# Fitting a minibinder to benzoate-CoA ligase

The starting design was a 70-residue, three-helix minibinder set against a largely hydrophobic face of a bacterial benzoate-CoA ligase, or possibly one domain of it. All structures and binding effects here come from computation, not measurement.

Target: MSIIGIARQFNAAAIFIDTHMEKGRQDRPAIVCGERTVSYGALYENVNRFGNVLRDRDVRMEERVAILLPDIPEFAFTFFGTIKIGAVAVPLNTLLGPEEYEYLLDDSRARLLVVHVSLLEAILEIRDRLKYLRHIVVCGGDGADYPRATE

Starting binder: GFENNVNSFLAFFFSLLREVFAEEDLPPDAQKELKEEMKQKAGKFPGLTPEEYEELKEEFKKEYKKAKSQ

Predicted starting complex, target first:
Amino acid sequence: MSIIGIARQFNAAAIFIDTHMEKGRQDRPAIVCGERTVSYGALYENVNRFGNVLRDRDVRMEERVAILLPDIPEFAFTFFGTIKIGAVAVPLNTLLGPEEYEYLLDDSRARLLVVHVSLLEAILEIRDRLKYLRHIVVCGGDGADYPRATE
Amino acid sequence: GFENNVNSFLAFFFSLLREVFAEEDLPPDAQKELKEEMKQKAGKFPGLTPEEYEELKEEFKKEYKKAKSQ
Repeated sequence: MSIIGIARQFNAAAIFIDTHMEKGRQDRPAIVCGERTVSYGALYENVNRFGNVLRDRDVRMEERVAILLPDIPEFAFTFFGTIKIGAVAVPLNTLLGPEEYEYLLDDSRARLLVVHVSLLEAILEIRDRLKYLRHIVVCGGDGADYPRATE
Repeated sequence: GFENNVNSFLAFFFSLLREVFAEEDLPPDAQKELKEEMKQKAGKFPGLTPEEYEELKEEFKKEYKKAKSQ
């Protein structure tokens, strides 16, 4: 049993993210990225917000969410938000080409992709050939730093 | 740089999971290797004191044992 499978089995993401709210640690820094500091409270809120984005796009338990993001806080929001609702996170290497992304997205049967705006063009090149992907959420466009749906 | 903090945060999460599961499910040689890895990471969990980190670890162990017995 993989570590990710175990984490989903006993909802480790809920414990890891939610516990700090009960312990009064919401103002403590959890992630520091450049000049951005994300507190445990902000992490909790953004993880739940992303989980709601997934539910709004009809992502169900056991379905795959591909994550094509650099090492920014939104990766954590997406990763933990996916796991927290019982879905399967599929992180993708940002250094690949469009044909490799086409293969990985079809092979994983991901229903939703979260992609950084810097990598969106590579995905759009292959979008019409993808068999299973239904939603693309774009991150990092204008400094908002939250995943946004795009069509 | 500071971008490593996202990776470090995730690495702490996975290290915590491995420590909880290793104490219950790994052979002794693998447990020894994990303990050495965890020494390198001790006290580096962002925003938590060592005591708070141990409390979080104990909560993970409790929930893991509860799920395992179900």

Helix 1 laid F9, L10 and F13 against the target's aromatic residues F16, F75, F79 and F80. Helix 3 covered the target's stretch from F10 to T19, while binder E52 formed a salt bridge with target R28. Each mutant was compared with the best design up to that point, called the reference.

## The N-terminus and helix 1

The E3A/N4M mutant was predicted to bind more tightly than the starting design. Neither original residue had a steady target contact. Now A3 packed against target P29, I31 and V32, and M4 made backbone hydrogen bonds with target A30 and V32. Less polar side chains may have let this loop settle along the target's strand. Both substitutions entered the reference.

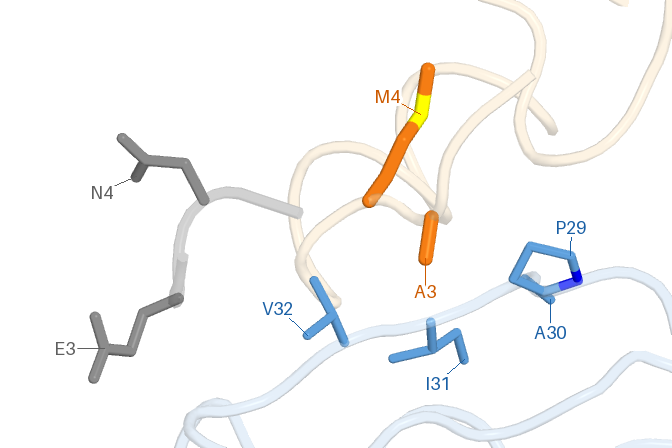
E3A and N4M by target P29, A30, I31 and V32, with the old binder laid onto the new pose, old side chains gray, new ones orange and target residues blue. Only one of the repeated predictions is pictured each time, with dashes for its possible hydrogen bonds; a bond that most other predictions lack is treated as absent in the text.

With A3L and F14T, the modelled binder held the target less firmly. L3 touched only target V32, and T14 lost the phenylalanine's contact with target F79. Crowding at the strand or lost aromatic packing could be responsible, and the pair was dropped.

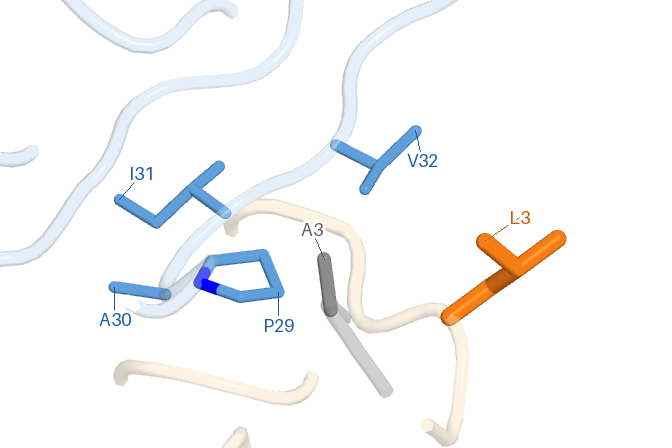
A3L beside target P29, A30, I31 and V32.

Calculations indicated that L10E disfavored complex formation. Leucine had nestled among target F75, F79 and F80, whereas glutamate reached only F75. A carboxylate is costly to bury among aromatic rings, which probably explains the setback.

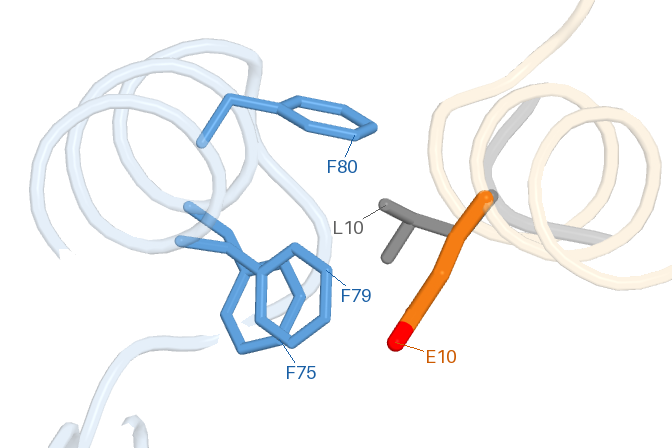
L10E with target F75, F79 and F80.

## The aromatic core and helix 2

In the L10S/F60W mutant, predicted recognition of the target was far poorer. No reliable pose emerged, so new contacts could not be read. Serine would leave little to fill the leucine's site, while tryptophan might crowd the place F60 had occupied among target F10, A12, I15 and F16.

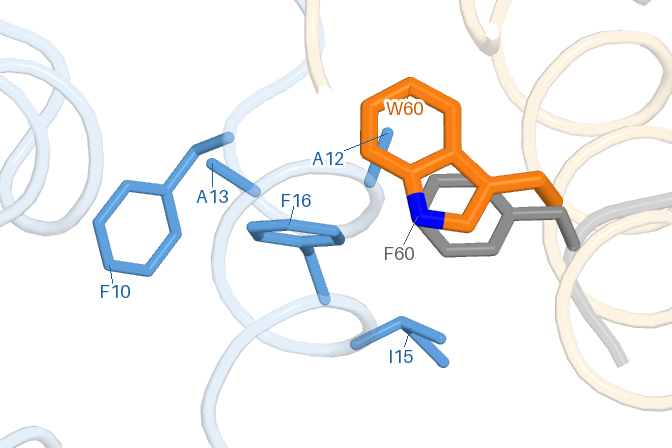
F60W with target F10, A12, A13, I15 and F16.

The L16K/P46H mutant was expected to bind much less tightly than the reference. Binder L16 had rested on target F16, and P46 had made a backbone hydrogen bond to target Y40. The model could not place the mutant with confidence, though a charge beside F16 is a plausible liability.

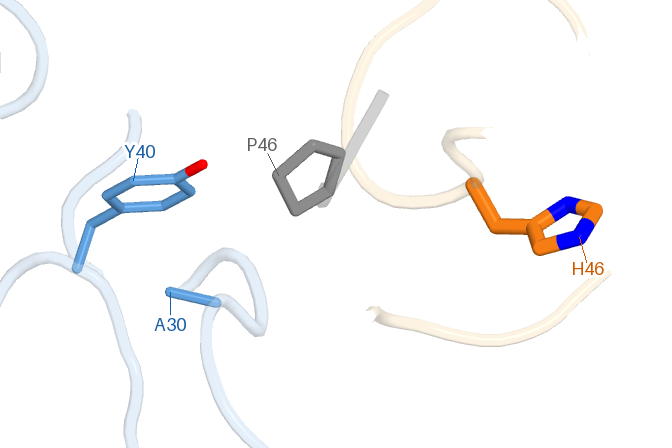
P46H near target A30 and Y40, with the mutant laid onto the earlier pose.

With F13H and F14L, the computed hold on the target was much weaker. H13 kept target F16 and F80 but lost A12, and L14 failed to maintain the contact with target F79. Together, a more polar ring and a smaller side chain seem to have covered this surface poorly.

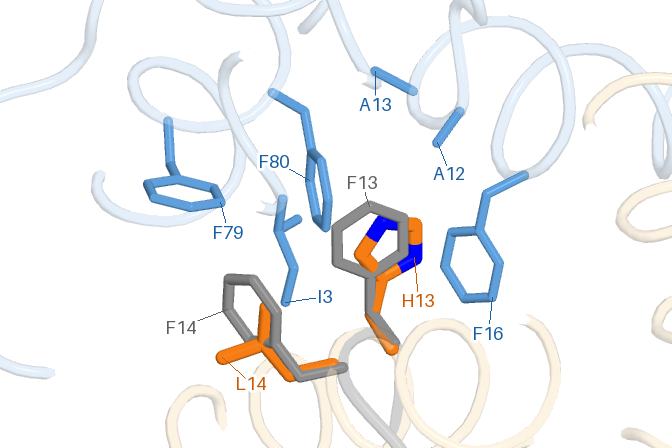
F13H and F14L with target I3, A12, A13, F16, F79 and F80.

Calculations indicated that P46M favored complex formation. Methionine preserved the backbone hydrogen bond to target Y40 and added packing against both Y40 and target F16. Its long, flexible side chain apparently reached aromatic surface that proline could not. P46M joined the reference.

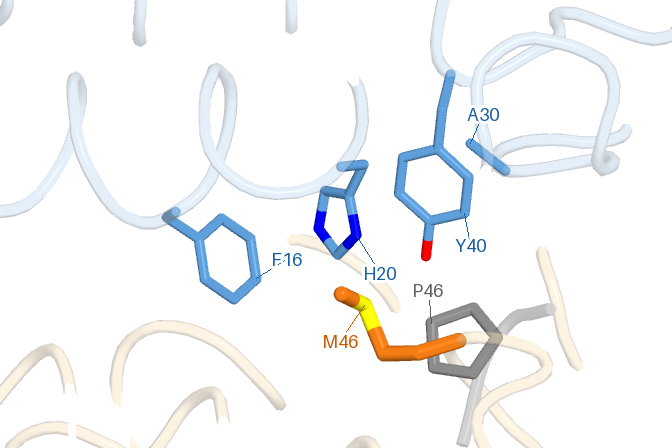
P46M with target F16, H20, A30 and Y40.

## Helix 3 and its neighbors

In the E52P/L56I mutant, modelled recognition was far poorer. P52 gave up the glutamate's salt bridges with target R25 and R28, I56 traded target F16 and T19 for H20, and the pose shifted. Besides removing a charge, proline may have disturbed the helix.

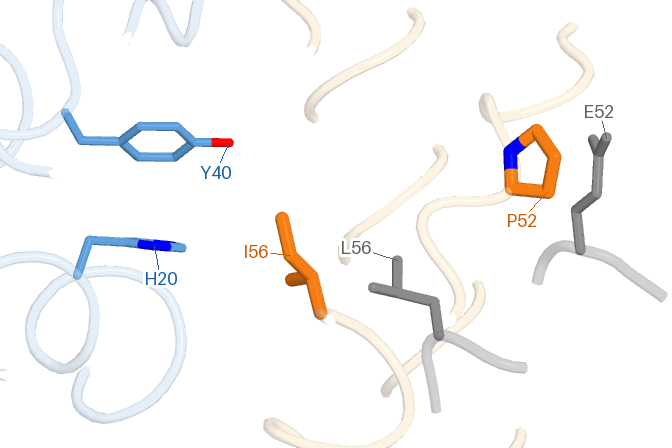
E52P and L56I with target H20 and Y40, the old binder laid onto the new pose.

The L56H/F60I mutant was predicted to bind much less tightly. Both original side chains had packed against target F16, and no trustworthy pose was found without them. Added polarity at 56, the missing ring at 60, or both may have undermined this patch.

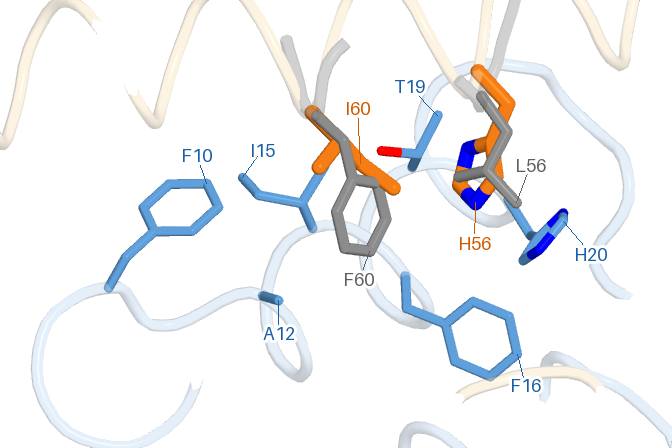
L56H and F60I with target F10, A12, I15, F16, T19 and H20.

With K44E and E63A, the modelled binder held the target more firmly. Position 44 had no steady target contact before or after, and A63 touched target F10 and I15 just as glutamate had. Removing a charge from that hydrophobic spot may have helped, although neither substitution was tested alone. Both were carried forward.

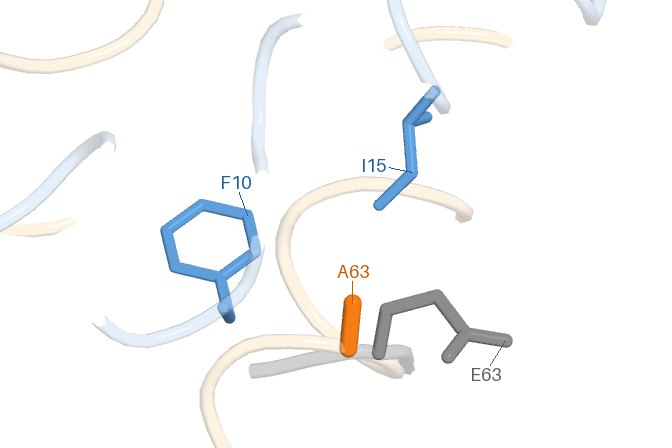
E63A beside target F10 and I15.

## Packing across the helices

Calculations indicated that F45M strongly disfavored complex formation. Both side chains only grazed target A30, so direct contacts do not explain the result. Elsewhere, binder F9 lost target I17 and binder F13 lost target F79, hinting that the ring might support the binder's own packing.

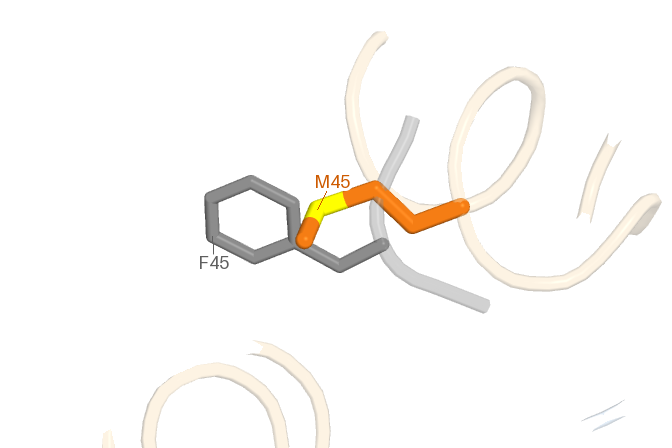
F45M, with no target residue close enough to be drawn.

In the F60Y mutant, predicted recognition was far poorer. Tyrosine retained the packing on target F10, A12, I15 and F16, and even added hydrogen bonds to the backbone of A12 and F16. These may not have repaid the cost of burying a hydroxyl in a hydrophobic site.

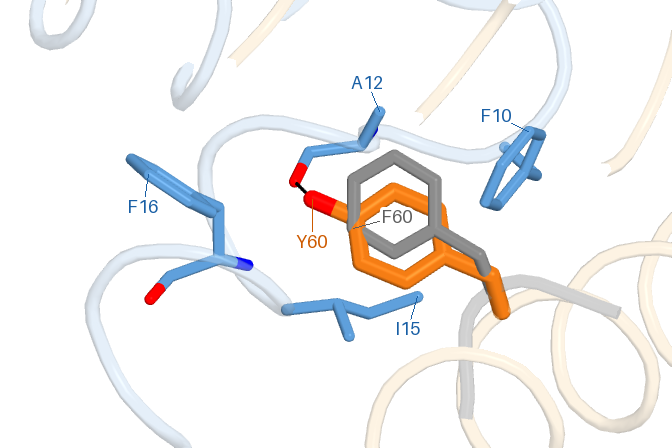
F60Y among target F10, A12, I15 and F16.

The V6S mutant was expected to bind much less tightly than the reference. Valine had packed against target I31, D71 and I72. Serine instead hydrogen-bonded to target D71 and the backbone of I72, and touched F75. Here too, polar bonds appeared to be a poor exchange for nonpolar packing.

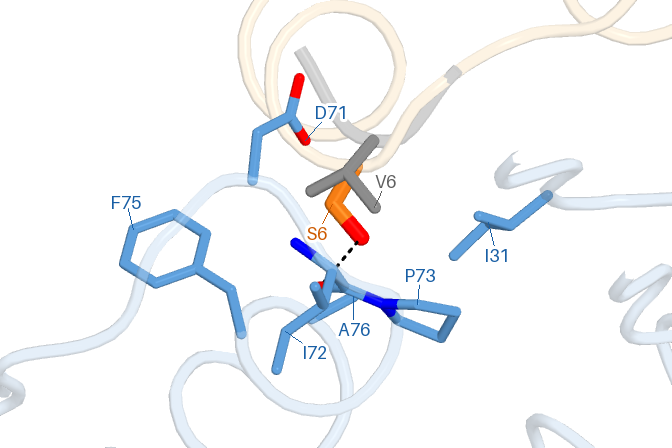
V6S with target I31, D71, I72, P73, F75 and A76.

With L56F, the computed hold on the target was much weaker. The ring kept target F16 and T19 and also reached H20. However, binder M46 lost its packing on target Y40, and binder E52 lost its salt bridge to target R25, suggesting that the extra bulk displaced useful neighbors.

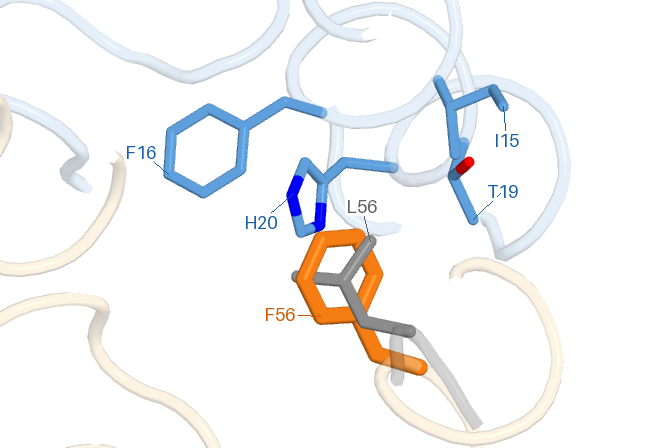
L56F with target I15, F16, T19 and H20.

Calculations indicated that L48I with F60H strongly disfavored complex formation. Leucine had rested against target H20 and R25, which isoleucine merely brushed. H60 retained the phenylalanine's partners and hydrogen-bonded to the backbone of target A12. A polar ring there would echo F60Y, though the looser loop may share the blame.

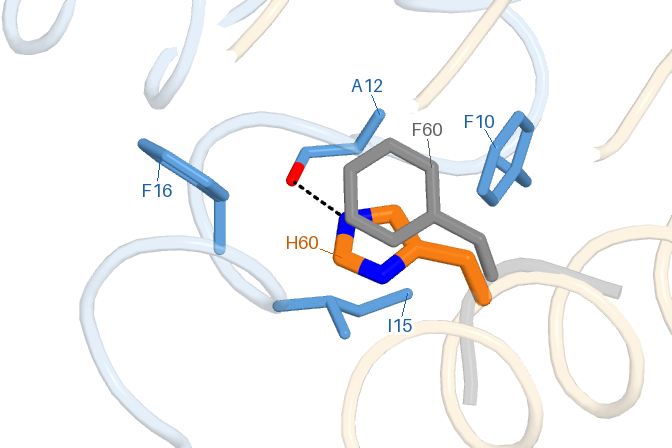
F60H among target F10, A12, I15 and F16.

## The charged rim and helix 1

In the E52K/E55R mutant, modelled recognition was far poorer, and no dependable pose was found. E52 had paired with target R25 and R28, while E55 lay in slight contact with target K23 and R25. Reversing both charges probably turned attraction to this basic patch into repulsion.

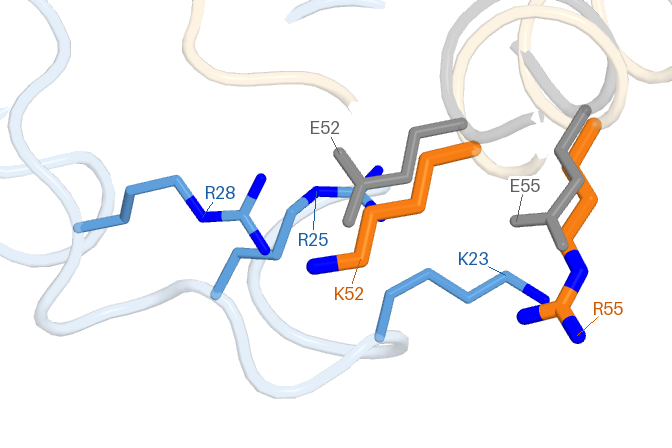
E52K and E55R near target K23, R25 and R28, with the mutant laid onto the earlier pose.

The F9W/F12Y mutant was predicted to bind much less tightly. W9 gained packing and a hydrogen bond at target A30 but lost target I17 and Y40, while Y12 lost the contact with target F16. The larger, more polar rings may have fitted the core less well.

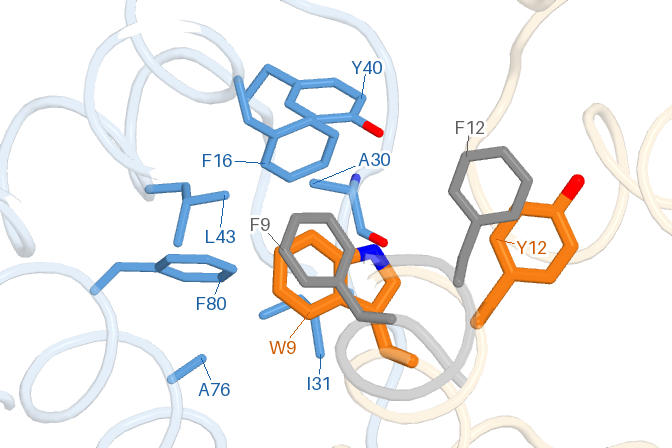
F9W and F12Y with target F16, A30, I31, Y40, L43, A76 and F80.

With L16I, the modelled binder held the target much less firmly. Both isomers packed on target F16, leaving no direct explanation. Isoleucine branches closer to the backbone and may have nudged the helices, consistent with binder F9 losing target I17 and binder E52 losing packing on target R25.

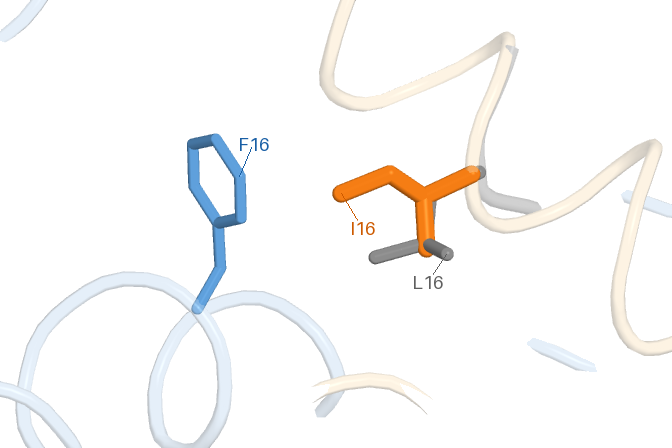
L16I beside target F16.

Calculations indicated that L10Y with E59L disfavored complex formation. Y10 kept target F75 and F79 but lost F80, and binder N7 lost its hydrogen bond to target D71. L59 packed on target T19, whereas glutamate had only skimmed I15. Tyrosine may be too bulky for the leucine's site, though the pair leaves that uncertain.

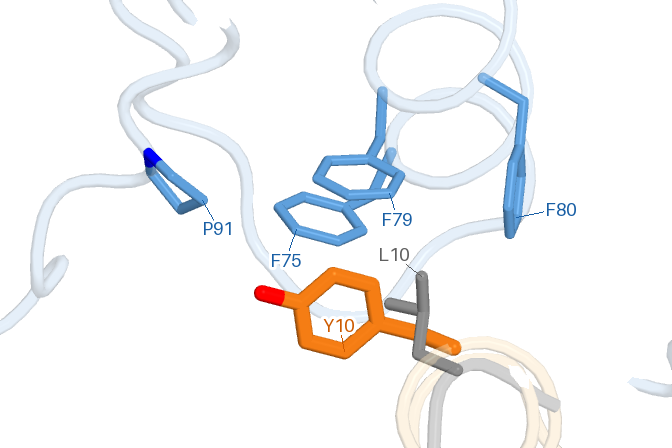
L10Y with target F75, F79, F80 and P91.

## What this target wants

The best design carried E3A, N4M, K44E, P46M and E63A. It was predicted to bind far better than the start, with a confidently modelled interface.

Final binder: GFAMNVNSFLAFFFSLLREVFAEEDLPPDAQKELKEEMKQKAGEFMGLTPEEYEELKEEFKKAYKKAKSQ

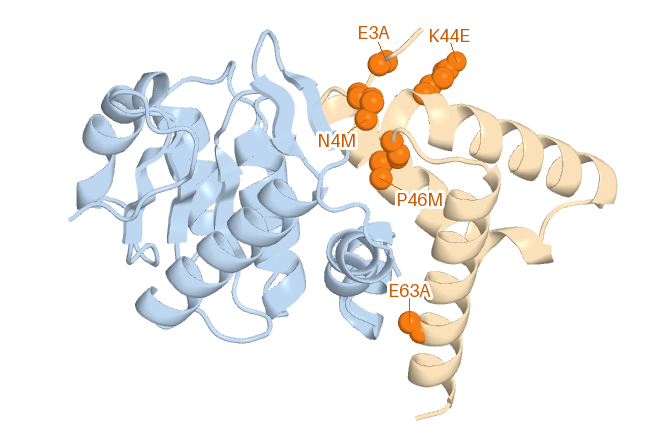
The final complex, with the target pale blue, the binder pale orange and side chains that differ from the start as orange spheres.

The predictions favor a closely fitted hydrophobic core around target F16 and the F75, F79 and F80 cluster. On the binder, that means valine at 6, leucine at 10, 16 and 56, and phenylalanine at 60, with methionine at 46 reaching target F16 and Y40. Phenylalanine also looks best retained at 45, despite little direct contact, and at 9, 12, 13 and 14, although those were changed only in pairs.

At the edges, the models favor keeping binder E52 opposite target R25 and R28. They also favor A3 with M4 along the target's strand, and A63 near target F10 and I15 in combination with E44.

The predictions argue against positive charge facing the basic rim, polar groups in the core even when they form hydrogen bonds, and extra bulk or altered branching where a leucine already fits.